# Substitutions in a minibinder against an Acinetobacter CdiI protein

Target, a CdiI immunity protein domain-containing protein from Acinetobacter: MTVLSVGDNEEVIHFFMGVSSHFESVFKNSKLDVNSLINSYYSKFTNERFVGIYGLAPENQELWEHWGYFEVALRVYYYEVLNHTPDKLAYIKWLNNFIEEYRTRQI

Starting design, a 72-residue minibinder: MDYAAIDASQLTDAELIEFMGQLIPLLEEAKAEIAATGSEAAKRRRRAYKRDLRRFDRELWKRKLGMVPARQ

Here is the predicted structure of the unmutated complex.
């Protein structure tokens, strides 16, 4: 079991524990190492050099808590499982379609 | 208002949005007071307002995803 590695701020660690739990509730039986995916997301999106390539600022606690557990979980899926580069418009288009298809799931 | 006593599952989508809209400026006021004075009472209010905002946002997301019934 991979340990969360999201810095040493206890509030951020607790937040990403919540993200991990909500990811599993959305993507049941995925067999994904969710904490490893979160660690990769955190490492990329807090890295000024990485996000700067795409004209973005590094993400922080205020932004993540504004988005909330579900949205951050869906961002982790989009960028780390589906392996997309940062592109806000592509993400929003994917997200809207994902929500609609998820709601119509027959499970 | 005692937001902690409110059961989010009983609110309509509009009521959830309304209460979140009330909580956002209260959270900002608490953050400003913490920055100015370090008030322990303001720190407690910030934590409580954040918790309630998350709880209401979580309910709206569950409704968006169809995990719980929508309430109109």
């Amino acid at each position: 079991m991979t340990v969360l590695s999201v810095g040493d701020n206890e509030e951020v660690i607790h937040f990403f524990m919540g993200v991990s739990s909500h990811f599993e509730s959305v993507f049941k039986n995925s067999k994904l190492d969710v904490n490893s995916l979160i660690n990769s997301y955190y490492s990329k999106f807090t890295n000024e050099r990485f996000v700067g390539i795409y004209g973005l600022a590094p993400e922080n606690q205020e932004l993540w808590e504004h988005w909330g557990y579900f949205e951050v979980a869906l961002r982790v899926y989009y960028y780390e499982v589906l392996n997309h580069t940062p592109d806000k418009l592509a993400y929003i288009k994917w997200l809207n379609n994902f929500i609609e298809e998820y709601r119509t799931r027959q499970i | 208002m005692d937001y902690a006593a409110i059961d989010a599952s009983q609110l309509t989508d509009a009521e959830l949005i309304e209460f979140m809209g009330q909580l956002i400026p209260l959270l900002e006021e608490a953050k400003a007071e913490i920055a100015a004075t370090g008030s322990e009472a303001a720190k407690r209010r910030r934590r409580a307002y954040k918790r309630d905002l998350r709880r209401f946002d979580r309910e709206l997301w569950k409704r968006k995803l169809g995990m719980v019934p929508a309430r109109q």

The site was mostly helical. The target offered an acidic patch (Glu11, Glu62, Glu65), the rings of His22 and Tyr69, and a largely hydrophobic surface around Phe70, Leu74, Leu95, Ile99 and Tyr102. The binder met these mainly through its second helix and the loop after it. All structures and effects described here were computed, and none was measured in an experiment. Each design was made from, and compared with, the current lead, meaning the best design up to that point.

Design 1. Arg58 to Tyr changed a residue in the binder's second helix that had hydrogen-bonded to target His22 and rested against it. The predicted effect was strongly negative, and the starting design remained the current lead. The variant could not be placed reliably on the target, possibly because a bulky, rigid ring fitted poorly beside His22.

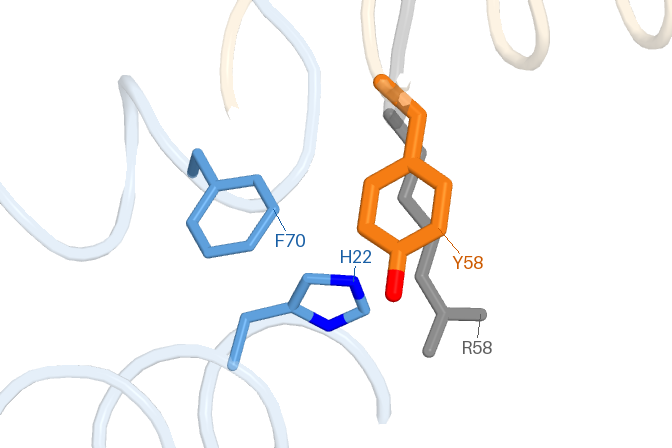
Arg58 to Tyr, with the old side chain in gray, the new one in orange, and target His22 and Phe70 in blue. Only one of the repeated predictions is pictured each time, with dashes for its possible hydrogen bonds; the text follows the consensus of the predictions, so the two can differ.

Design 2. Asp57 to Val replaced a second-helix residue that only grazed target Trp67 and Gly68. The modelled interface deteriorated sharply, leaving no dependable binding position. Such slight contacts did not explain the loss, although valine, which branches close to the backbone, may have suited the helix poorly.

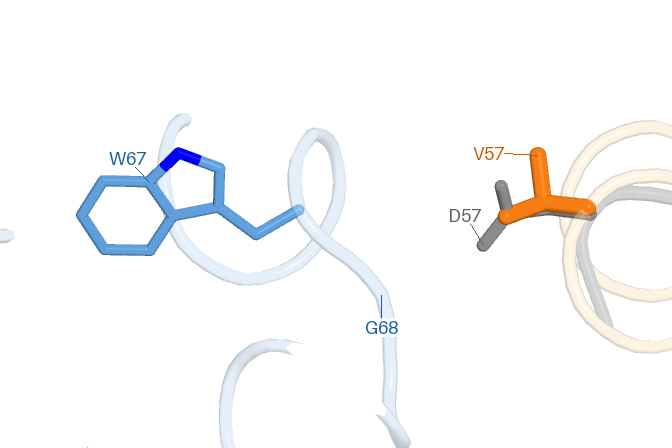
Asp57 to Val, laid onto the earlier design's pose near target Trp67 and Gly68.

Design 3. Pro69 to Ala lay in the binder's C-terminal loop, where the proline had no consistent contact with the target. The substitution was predicted to be highly deleterious. The binder's placement became uncertain, and no lost contact accounted for it. Proline restricts the backbone, so it may have helped to shape the loop.

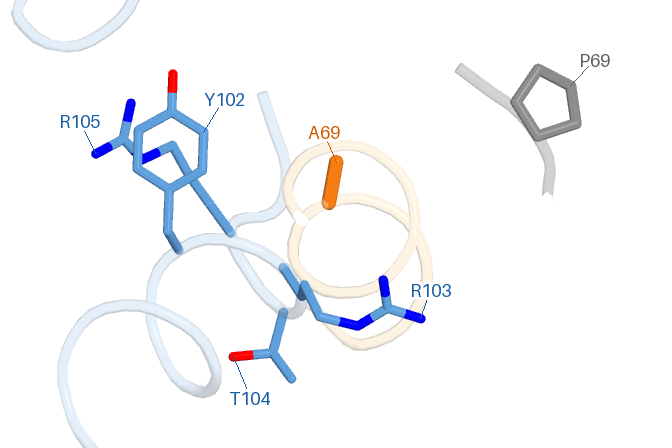
Pro69 to Ala, overlaid on the earlier pose with target Tyr102, Arg103, Thr104 and Arg105.

Design 4. Arg54 to His altered a second-helix residue that formed a salt bridge with target Glu65 and both hydrogen-bonded to and leaned on target Tyr69. The modelled interface improved greatly, and this design became the current lead. His54 hydrogen-bonded to the backbone of Glu65 and lay against Glu65 and Tyr69, suggesting that a compact polar ring fitted here better than a long charged chain. Elsewhere, binder Lys50 settled against target Glu65, binder Met67 traded target Val26 and Tyr102 for Ser25, and binder Arg63 lost its backbone hydrogen bond to target Arg103.

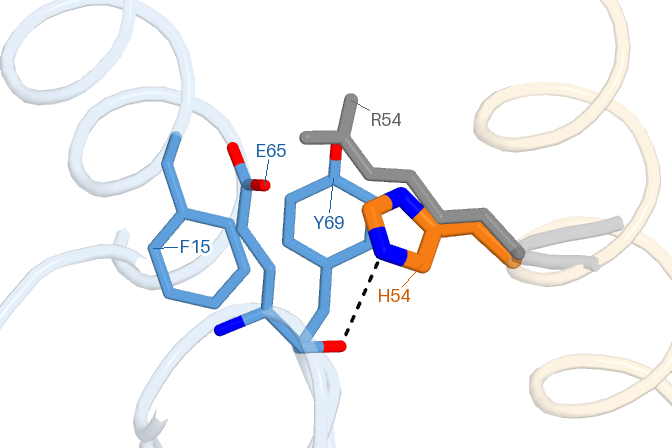
Arg54 to His, shown with target Phe15, Glu65 and Tyr69.

Design 5. Lys64 to Asn fell near the end of the second helix, where the lysine touched target Ile99 and made a backbone hydrogen bond to target Arg103. Relative to the new lead, the predicted effect was strongly negative. No trustworthy arrangement of the complex emerged. Asparagine is short and a poor helix former, and it may have failed to reproduce the lysine's reach toward Ile99.

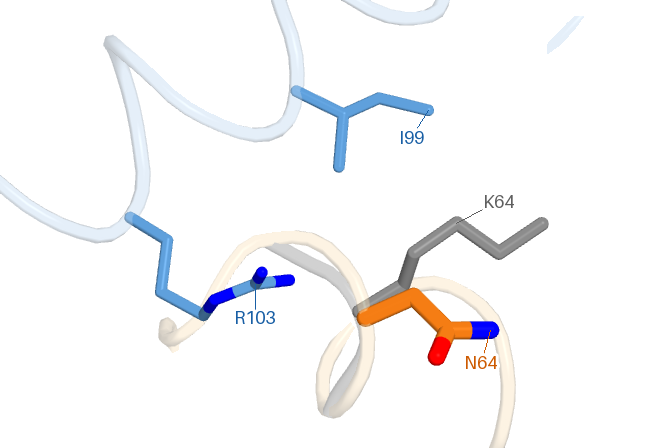
Lys64 to Asn, placed on the earlier pose beside target Ile99 and Arg103.

Design 6. Leu65 to Phe enlarged a second-helix side chain nestled among target Phe70, Ile99 and Tyr102. This was predicted to be severely deleterious, and the new contacts could not be assigned with confidence. Since phenylalanine is also hydrophobic, the likely problem was its size or flat shape.

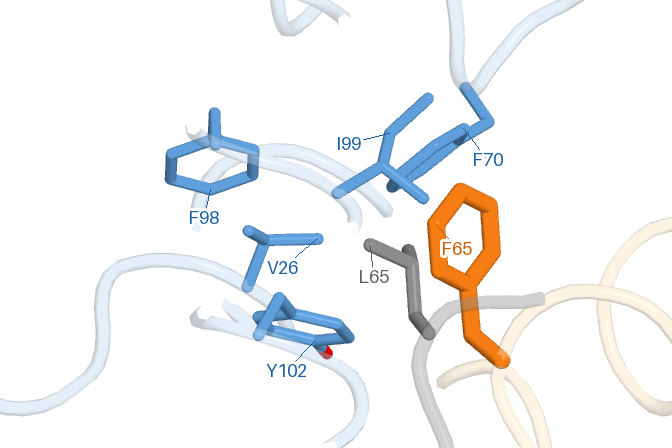
Leu65 to Phe among target Val26, Phe70, Phe98, Ile99 and Tyr102.

Design 7. Lys64 to Leu again replaced the lysine that lay against target Ile99 and bonded through its backbone to target Arg103. The modelled interface deteriorated greatly, and the binder had no well-defined position. Leucine is nonpolar and favors helices, so those properties were apparently not enough. The lysine's length or charge may have mattered.

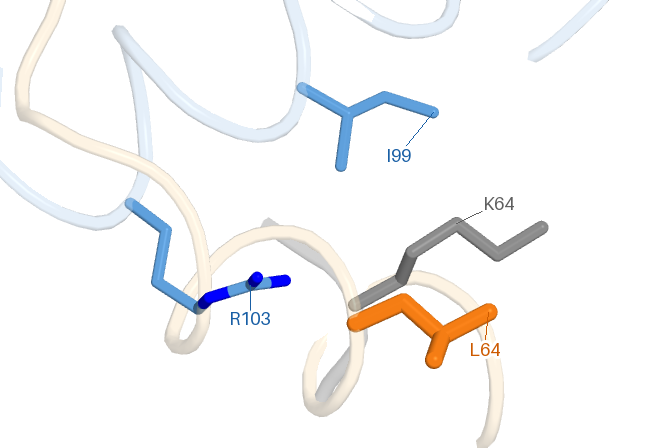
Lys64 to Leu, superimposed on the earlier pose with target Ile99 and Arg103.

Design 8. Trp61 to Ile shrank the second-helix residue that spanned target Phe70, Glu71, Leu74, Leu95 and Ile99. A large negative effect was predicted, with no reliable fit to the target. Isoleucine probably could not cover the broad surface that the indole ring had occupied.

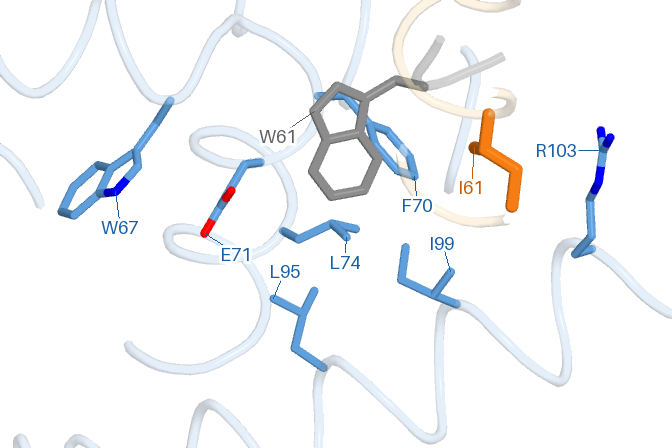
Trp61 to Ile, with target residues including Phe70, Glu71, Leu74, Leu95 and Ile99.

Design 9. Arg46 to Glu reversed the charge of a second-helix residue that formed a salt bridge with target Glu11. The reversal was predicted to be highly deleterious. The geometry of the complex became uncertain, plausibly because attraction to the target's acidic patch had turned into repulsion.

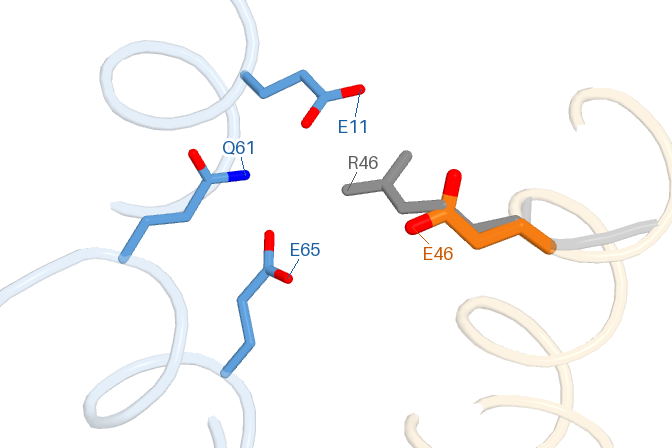
Arg46 to Glu, laid onto the earlier pose with target Glu11, Gln61 and Glu65.

Design 10. Arg58 to Glu reversed a charge farther along the helix, where the current lead's arginine rested on target His22 and Phe70. The substitution was predicted to be about neutral and was not carried forward. Glu58 kept both contacts and added a hydrogen bond to His22, while binder His54 lost its close fit against target Glu65. The gain and the loss may have cancelled.

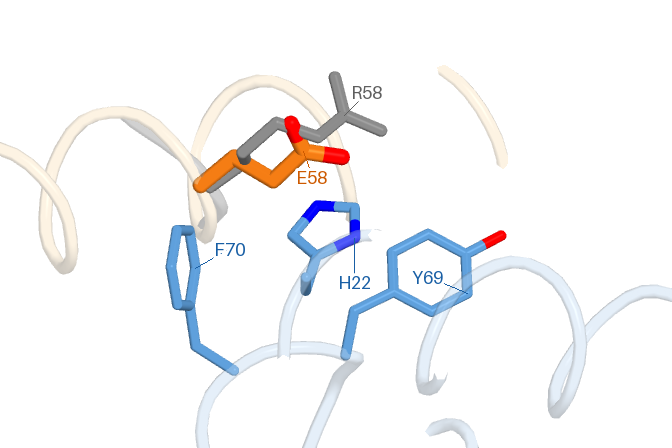
Arg58 to Glu beside target His22, Tyr69 and Phe70.

Design 11. Leu65 to Arg put a charged side chain in place of the leucine that contacted target Phe70, Ile99 and Tyr102. The modelled interface deteriorated severely, and no convincing placement remained. Burying a charge among these largely nonpolar groups was probably costly, and arginine's length may have added crowding.

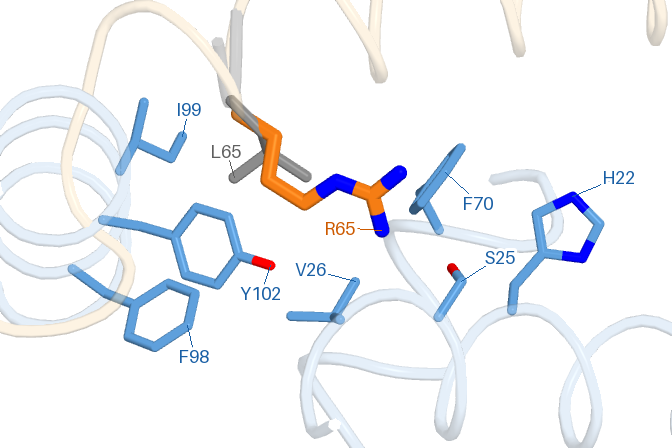
Leu65 to Arg, overlaid on the earlier pose with target residues including Phe70, Ile99 and Tyr102.

Design 12. Met67 to Trp changed a residue in the binder's C-terminal loop that lay against target Ser25 and Phe70. The predicted effect was large and negative. The variant's contacts were left unresolved, but a rigid indole may have been unable to follow a surface to which flexible methionine could adapt.

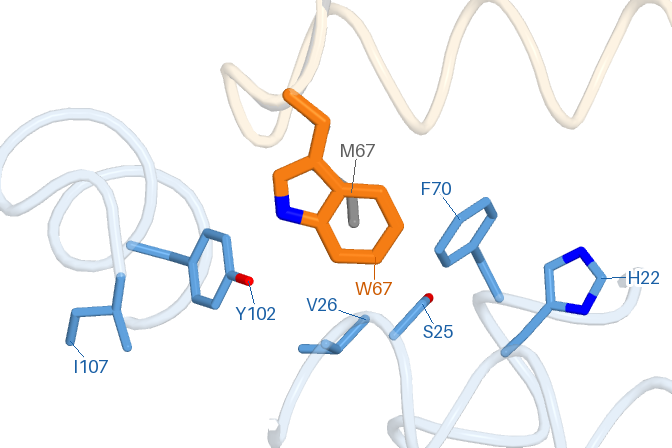
Met67 to Trp, placed on the earlier pose with target residues including Ser25, Val26, Phe70 and Tyr102.

Design 13. Lys50 to Phe replaced a second-helix lysine that formed salt bridges with target Glu11 and Glu65 and also lay along Glu65. It was predicted to be strongly deleterious, and the binder could not be positioned with any certainty. A nonpolar ring presumably offered the carboxylates nothing in place of the positive charge.

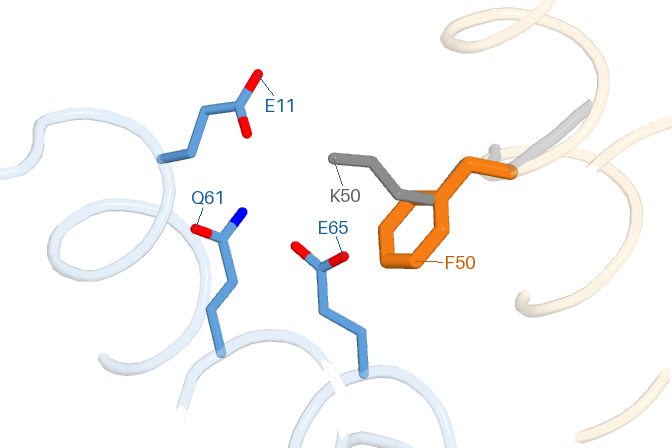
Lys50 to Phe, superimposed on the earlier pose near target Glu11, Gln61 and Glu65.

Design 14. Lys50 to His exchanged the same lysine, which bridged target Glu11 and Glu65, for a polar ring. The modelled interface deteriorated greatly. His50 touched Glu65 and hydrogen-bonded to it, but the salt bridges were gone, and binder His54 lost its hydrogen bond to the Glu65 backbone. Histidine is shorter than lysine and mostly uncharged, which suggested that this position needed reach and positive charge as well as polarity.

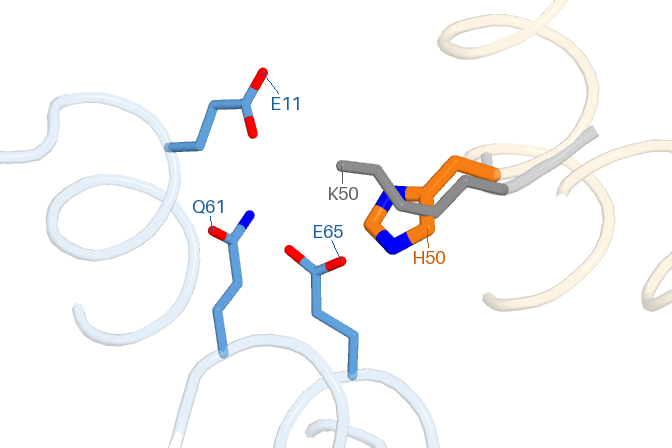
Lys50 to His with target Glu11, Gln61 and Glu65.

Design 15. Arg58 to Asp put a short acidic side chain where arginine had rested on target His22 and Phe70. The predicted effect was positive, and this design, carrying both His54 and Asp58, became the current lead. Asp58 kept those contacts and hydrogen-bonded to His22, as glutamate had, but binder His54 stayed snug against target Glu65. The shorter chain may have reached His22 without disturbing the neighboring turn of the helix.

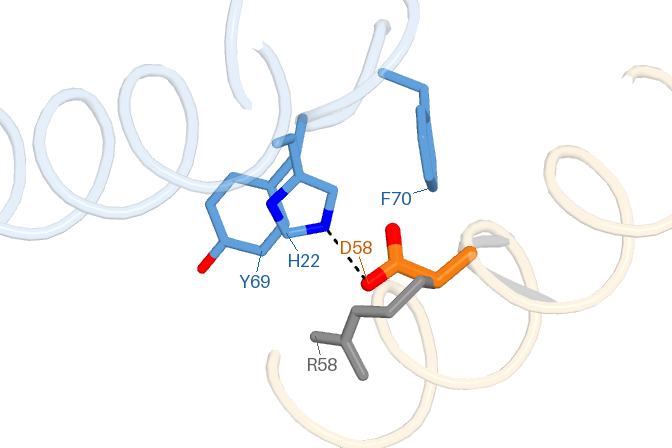
Arg58 to Asp beside target His22, Tyr69 and Phe70.

Design 16. Leu65 to Val shortened the side chain that met target Phe70, Ile99 and Tyr102. Compared with the current lead, the design was predicted to suffer a large negative effect, and its mode of binding was unclear. Valine probably reached less far into the hydrophobic surface, and it is also less favorable in a helix.

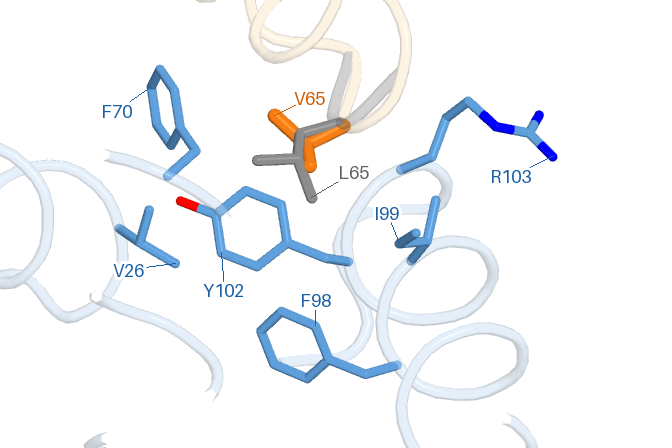
Leu65 to Val, laid onto the earlier pose with target residues including Phe70, Ile99 and Tyr102.

Design 17. Leu65 to His introduced a polar ring where leucine sat against target Phe70, Ile99 and Tyr102. The modelled interface deteriorated sharply, with no secure placement of the binder. Together with the phenylalanine, arginine and valine results, this suggested that the position depended on both leucine's shape and its nonpolar character.

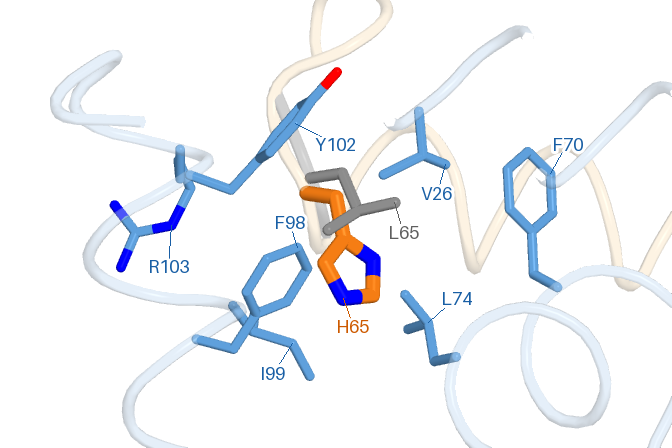
Leu65 to His, overlaid on the earlier pose with target residues including Phe70, Leu74, Ile99 and Tyr102.

Design 18. Arg63 to Lys kept the charge of a second-helix residue that only brushed target Arg103. The substitution was predicted to be highly deleterious, and the current lead was retained. Lys63 had no lasting target contact, and the binder shifted: its Lys64 left target Ile99, and its Gly66 lost a backbone hydrogen bond to target Arg105. Those losses may have caused the decline, but the arginine's slight contact did not explain the shift.

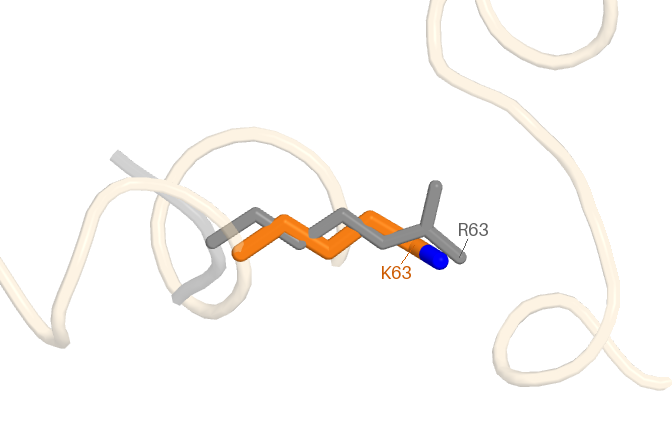
Arg63 to Lys, with the old binder laid onto the new pose and no target residue near enough to be drawn.

The best design overall was design 15, with Arg54 to His and Arg58 to Asp. Its interface was predicted with confidence and ranked far above that of the starting design.

Final sequence: MDYAAIDASQLTDAELIEFMGQLIPLLEEAKAEIAATGSEAAKRRRRAYKRDLHRFDDELWKRKLGMVPARQ

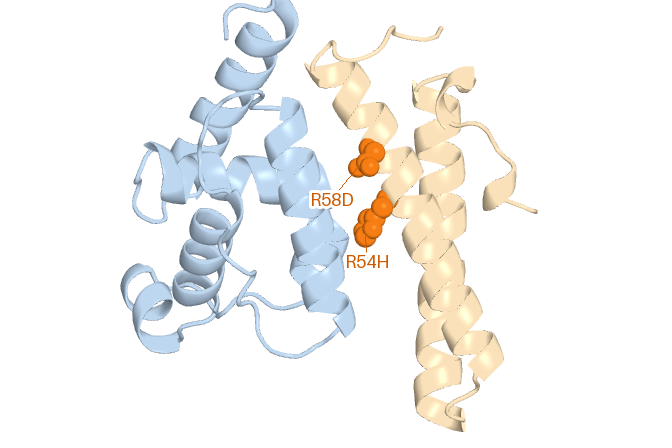
The whole final complex, with the target in pale blue, the binder in pale orange, and binder His54 and Asp58 as orange spheres.

The predictions favored a binder helix that matched each part of the site. Facing target Glu11 and Glu65, they favored long, positive side chains, Arg46 and Lys50. Binder Lys31 also paired with target Glu62 but was never varied. In the middle, they preferred compact polar residues to arginine: His54 against target Phe15, Glu65 and Tyr69, and Asp58 hydrogen-bonded to target His22. On and around target Phe70, they favored the binder's broad Trp61 ring, closely fitted Leu65 and flexible Met67.

The substitutions to avoid, by these predictions, were an acid at binder position 46, loss of charge at 50, a bulky aromatic at 58 or 67, a smaller side chain at 61, and a change of shape or polarity at 65. The predictions also favored keeping binder Lys64, along with Asp57, Arg63 and Pro69, where replacements were costly even though those three made little or no contact with the target.